Side-chain swaps in a minibinder against YneA

The target was the cell division suppressor protein YneA from Bacillus pumilus.

Target sequence: MRLKESIIFIGVFSFIVGIFLSLIAVTSHNDPNQYVKIEVQSGDTLWGLADQVNDSKSIDKNAFIDWVTQHNDLASTEIQPGDILVIPVKKEHPFVYQLATVQ

Starting binder sequence: SIIDSLLAKIEKVMKKEIKAIIKIIKLQAEEKAHFKAVAASDSPKIKPFTPAEQAEEAKIQKKIKKTTKKLKKLHKKFNKLLAQLIAAANN

All structures and effects on binding were predicted by computation, and none was measured in the laboratory.

The first step changed the binder's Gln54 to Glu, Glu57 to Phe and Leu82 to Val. On the target, Gln54 had grazed Asn33, Glu57 had rested against Tyr35 and Leu82 against Ile10. Predicted binding was weaker, and the starting sequence remained the working design. Glu54 formed a salt bridge with target Lys91, but binder His75 lost its hydrogen bonds to target Ser14. No single swap could be blamed.

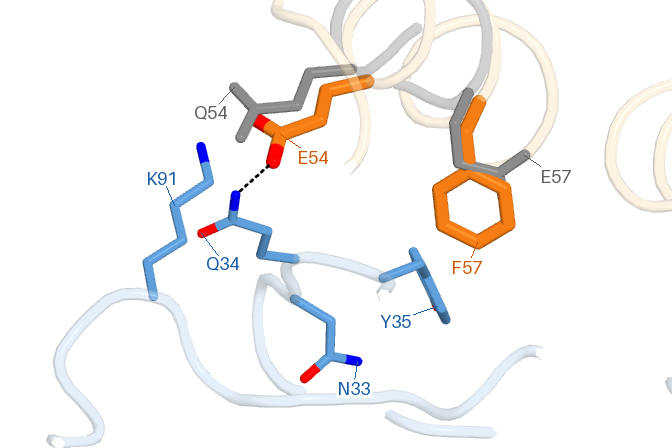
Gln54 to Glu and Glu57 to Phe, with old side chains gray, new ones orange, and target Asn33, Gln34, Tyr35 and Lys91 blue. Throughout, dashed lines are the polar contacts of just the one model drawn; the text counts only contacts that most of the models share.

The second step combined Ser43 to Met, Phe49 to Leu and Glu57 to Val. Ser43 had brushed target Glu39 and Ile84, Phe49 had covered Tyr35, Val36 and Val86, and Glu57 had touched Tyr35. The set was predicted to weaken binding and was dropped. Met43 gained contacts, but Leu49 missed target Val86. Both opening steps made position 57 hydrophobic, a possible shared cause that neither isolated.

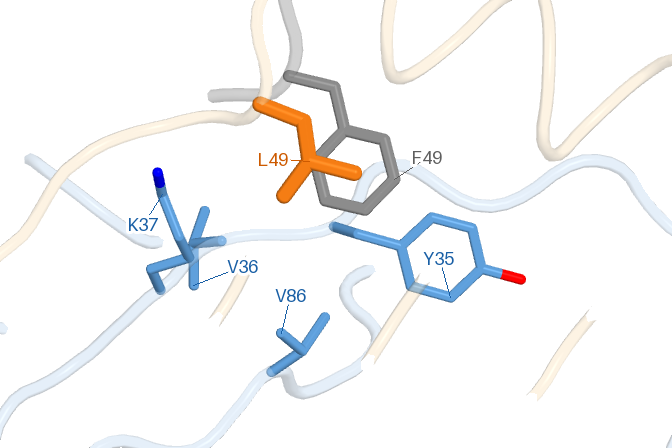
Phe49 to Leu beside target Tyr35, Val36, Lys37 and Val86.

Next came Lys32 to Gln, in the binder's first helix, where the lysine had skimmed target Gln70, His71 and Asp73. Predicted binding was essentially unchanged, so lysine stayed. The glutamine hydrogen-bonded to the backbone of target Gln70, a gain perhaps offset by a lost bond between binder Ser41 and target Lys37.

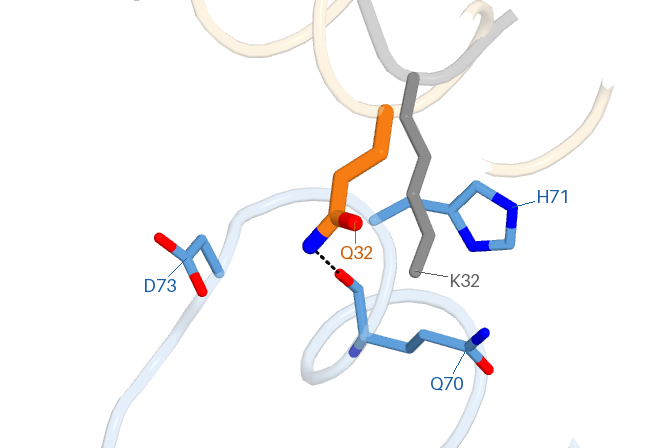
Lys32 to Gln near target Gln70, His71 and Asp73.

In the second helix, Lys72 to Leu replaced a residue lying against target Leu21. The swap made little predicted difference and was not kept. Leucine met the same partner, suggesting that the hydrocarbon stem of lysine already supplied enough nonpolar contact.

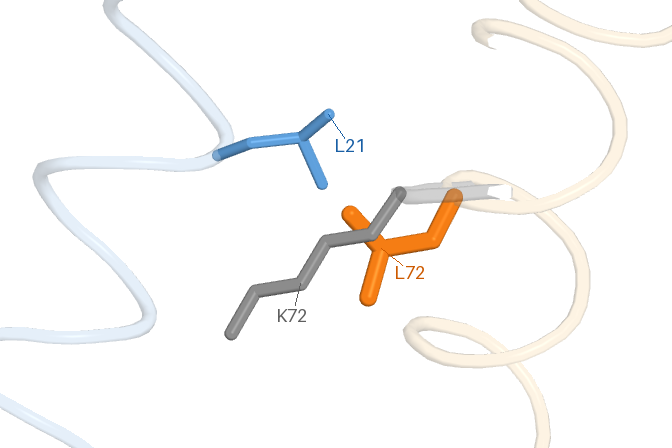
Lys72 to Leu with target Leu21.

Ala58 to Glu added a charge at a second-helix site with no consistent target contact. Predicted binding held level, and alanine was retained. The glutamate only grazed target Lys91, probably too loosely for the opposite charges to help.

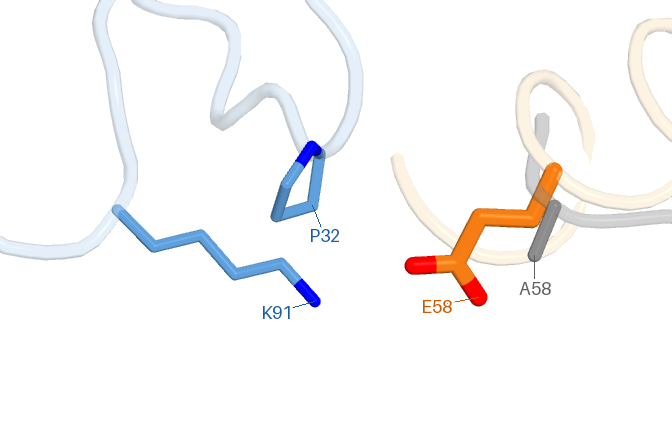
Ala58 to Glu near target Pro32 and Lys91.

Gln54 to Met altered the second-helix residue that had lightly touched target Asn33. This variant was predicted to bind slightly more tightly and became the working design. Methionine lay against target Gln34 and Tyr35, while the backbones of binder Ala39 and Ser41 gained hydrogen bonds to target Lys37. The flexible, nonpolar side chain may have helped seat the binder along this target strand.

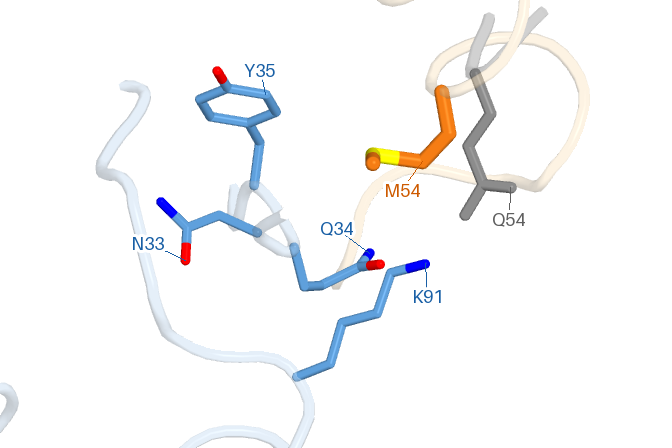
Gln54 to Met with target Asn33, Gln34, Tyr35 and Lys91.

Leu85 to Ile reshaped a side chain that met target Ile7 near the end of the binder's second helix. With no appreciable change in predicted binding, leucine stayed. Isoleucine kept the contact, as seemed reasonable for a hydrophobic residue of equal size.

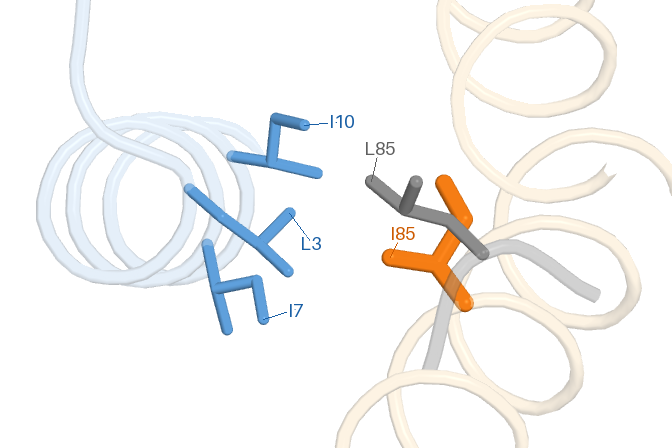
Leu85 to Ile beside target Leu3, Ile7 and Ile10.

Met14 to Trp enlarged a first-helix residue resting on target Phe9 and Phe13. The variant was predicted to bind about as well as the working design and was set aside. Tryptophan retained only Phe9 of that pair, so its bulk apparently added no useful packing.

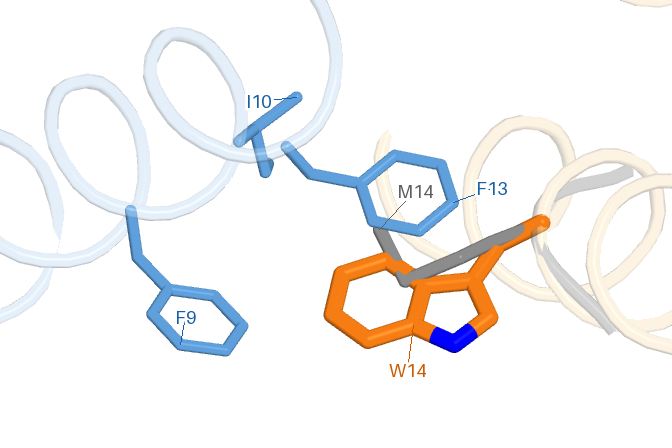
Met14 to Trp with target Phe9, Ile10 and Phe13.

Ser43 to Asp changed a binder loop residue that now hydrogen-bonded to target Lys37. Predicted binding scarcely moved, and serine was kept. Aspartate bonded to the lysine through its backbone and formed no salt bridge, which may explain why the charge brought no benefit.

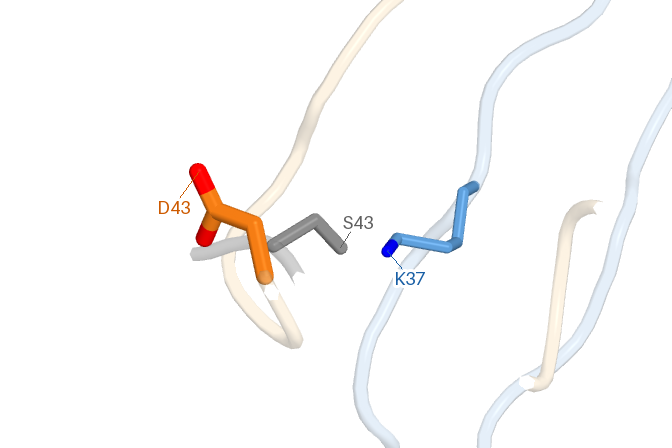
Ser43 to Asp next to target Lys37.

His75 to Leu removed a second-helix side chain that hydrogen-bonded to target Ser14 and touched Val17 and Leu21. The predicted effect was neutral, and histidine remained. Leucine still contacted target Ser14 and Val17, suggesting that nonpolar packing could stand in for the hydrogen bonds.

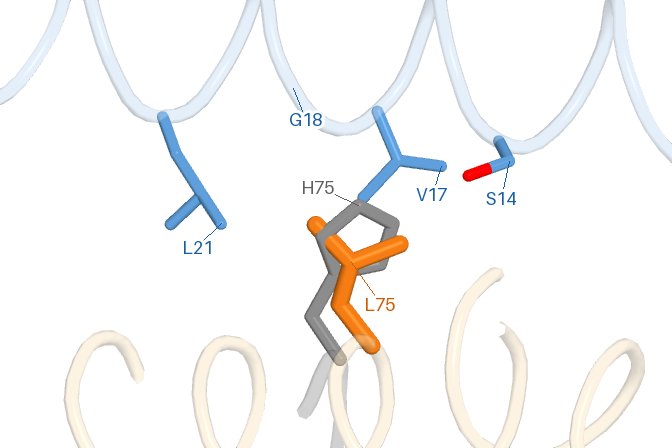
His75 to Leu with target Ser14, Val17, Gly18 and Leu21.

Phe49 to Gln made a binder loop residue polar. The phenylalanine had leaned on target Tyr35 and Val86, with backbone hydrogen bonds to Gln34 and Tyr35. Predicted binding was about the same, and the swap was not adopted. The binder shifted on the target, however, and glutamine touched target Lys91 instead. A hydrophobic residue here may therefore have helped set the binder's position.

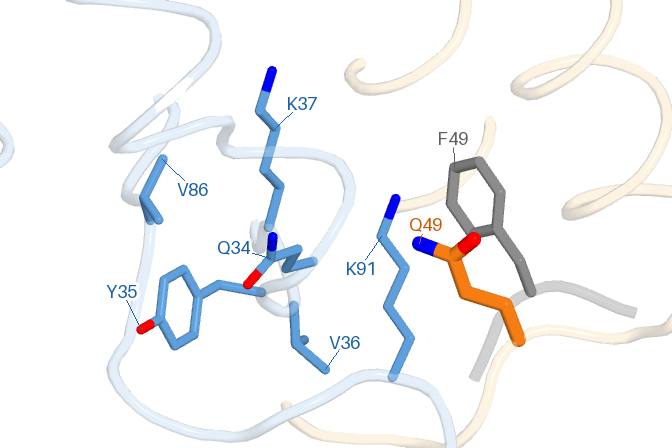
Phe49 to Gln with target Gln34, Tyr35, Val86 and Lys91.

Ile46 to Val shortened a residue in the binder's strand that contacted target Ile38 and Leu99. The swap was predicted to strengthen binding slightly and joined Met54 in the working design. Valine kept only Ile38, and binder Lys45 lost a backbone hydrogen bond with target Glu39. These contacts did not explain the gain.

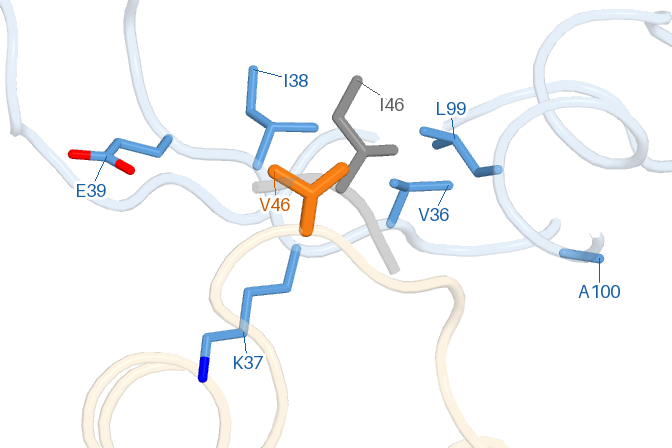
Ile46 to Val beside target Lys37, Ile38, Glu39 and Leu99.

The next step combined Phe35 to Leu, Val46 to Asn and Phe49 to Leu. On the target, first-helix Phe35 had met Trp67, His71 and Val86, Val46 had met Ile38, and Phe49 had met Tyr35 and Val86. Together the swaps were predicted to boost binding, and all were carried forward.

Leu35 kept the same partners. Asn46 paired its backbone with that of target Lys37 and hydrogen-bonded to the backbone of Glu39. Leu49 preserved the backbone bond with target Tyr35 and extended its packing to Val36 and Lys37. Closer pairing with the target strand was a plausible reason, although no swap could be credited alone. Leu49 had also been in the set rejected at the second step, so the accompanying residues seemed to matter.

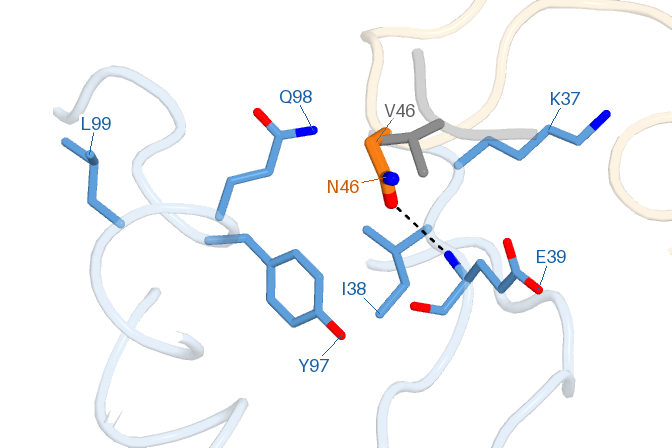
Val46 to Asn with target Lys37, Ile38, Glu39 and Leu99.

Ile21 to Leu varied a first-helix contact with target Phe20. Binding was predicted to be much as before, and isoleucine stayed. Leucine lay against the same ring, which apparently accepted either branching pattern.

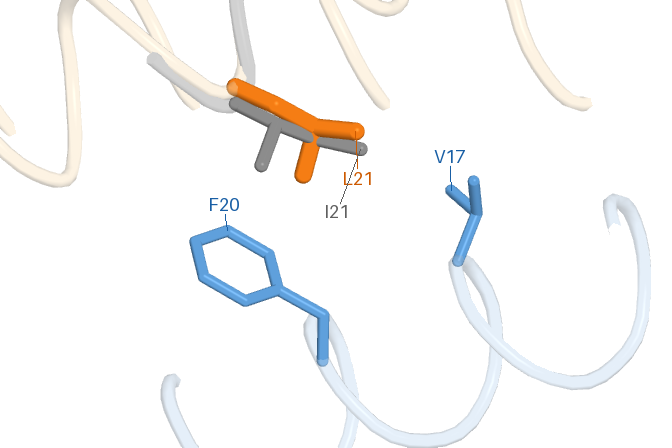
Ile21 to Leu near target Val17 and Phe20.

Met14 to Phe revisited the binder position facing target Phe9 and Phe13. It left predicted binding about level and was not retained. Phenylalanine touched both rings but, like tryptophan, seemed to offer nothing beyond what methionine provided.

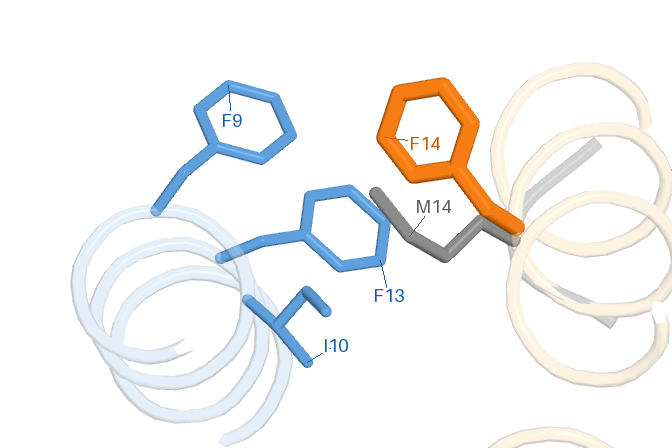
Met14 to Phe beside target Phe9, Ile10 and Phe13.

Met14 to Tyr, Leu49 to Met and Gln61 to Trp were then made together. Met14 had contacted target Phe9 and Phe13, Leu49 had covered target Tyr35 through Lys37 and Val86, and second-helix Gln61 had hydrogen-bonded to Tyr35. The variant was predicted to bind more weakly and was discarded. Tyr14 kept only Phe13 and Met49 only Tyr35, while Trp61 moved to target His29 through Pro32. A reduced hold on the target strand may have contributed, but the effects could not be separated.

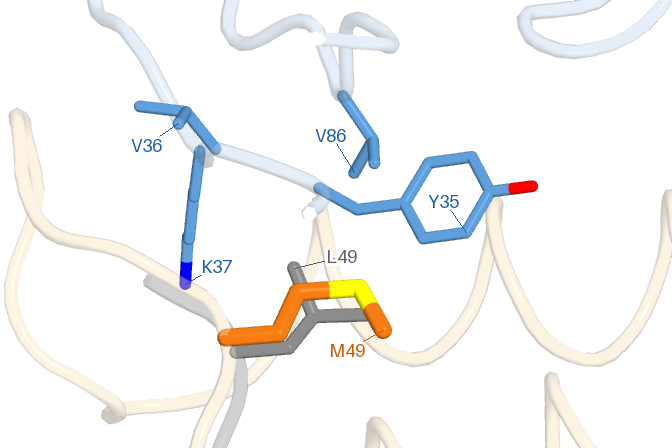
Leu49 to Met with target Tyr35, Val36, Lys37 and Val86.

Another step joined Ser43 to Glu, Gln61 to Glu and Phe78 to Asn. Ser43 and Gln61 had hydrogen-bonded to target Lys37 and Tyr35, respectively, and second-helix Phe78 had rested on target Ile10, Phe13 and Ser14. Predicted binding was little altered, and the working design stood. Asn78 hardly reached the target helix, whereas Glu61 kept the bond to Tyr35 and added packing there, so losses and gains may have cancelled.

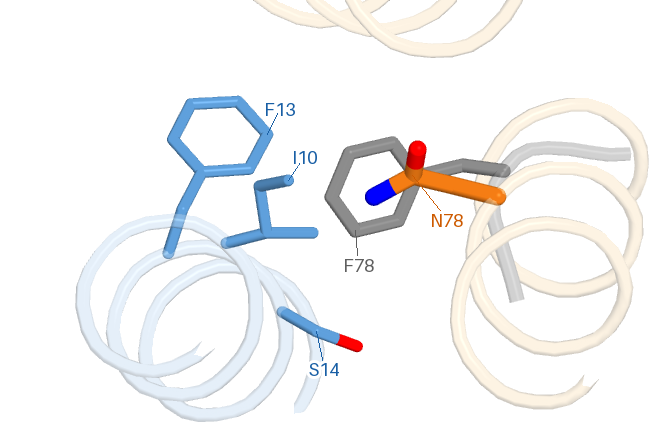
Phe78 to Asn near target Ile10, Phe13 and Ser14.

The best design overall carried Phe35 to Leu, Ile46 to Asn (by way of Val), Phe49 to Leu and Gln54 to Met. It was predicted to bind far more tightly than the starting design, with moderate confidence in the modelled interface.

Final binder sequence: SIIDSLLAKIEKVMKKEIKAIIKIIKLQAEEKAHLKAVAASDSPKNKPLTPAEMAEEAKIQKKIKKTTKKLKKLHKKFNKLLAQLIAAANN

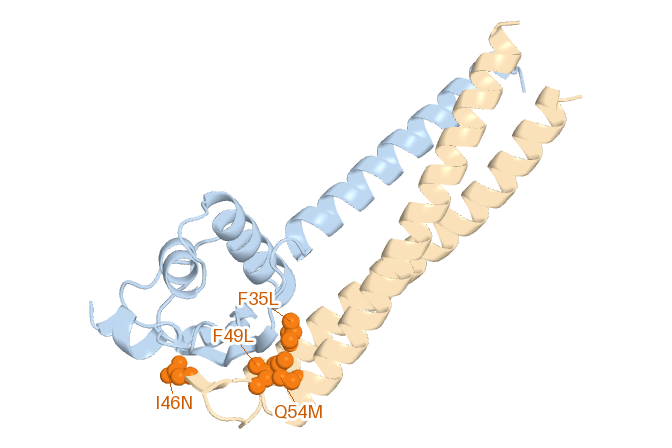
The final complex, with the target pale blue, the binder pale orange and side chains that differ from the start as orange spheres.

The predictions favored a binder that followed the target strand from Gln34 to Glu39 closely. Methionine at binder position 54 helped slightly on its own. Leucines at 35 and 49, both touching target Val86, were favored together with a hydrogen-bonding asparagine at 46. Along the target's hydrophobic helix, nonpolar binder residues such as Met14, Ile21, Phe78 and Leu85 supplied the packing, and neither aromatic rings at 14 nor altered branching at 21 or 85 improved it. Negative charge at 43 or 58 brought no predicted benefit, and glutamine at 49 displaced the binder. The changes to avoid, tentatively because they were tested only in combinations, were those that made Glu57 hydrophobic or brought together Tyr14, Met49 and Trp61.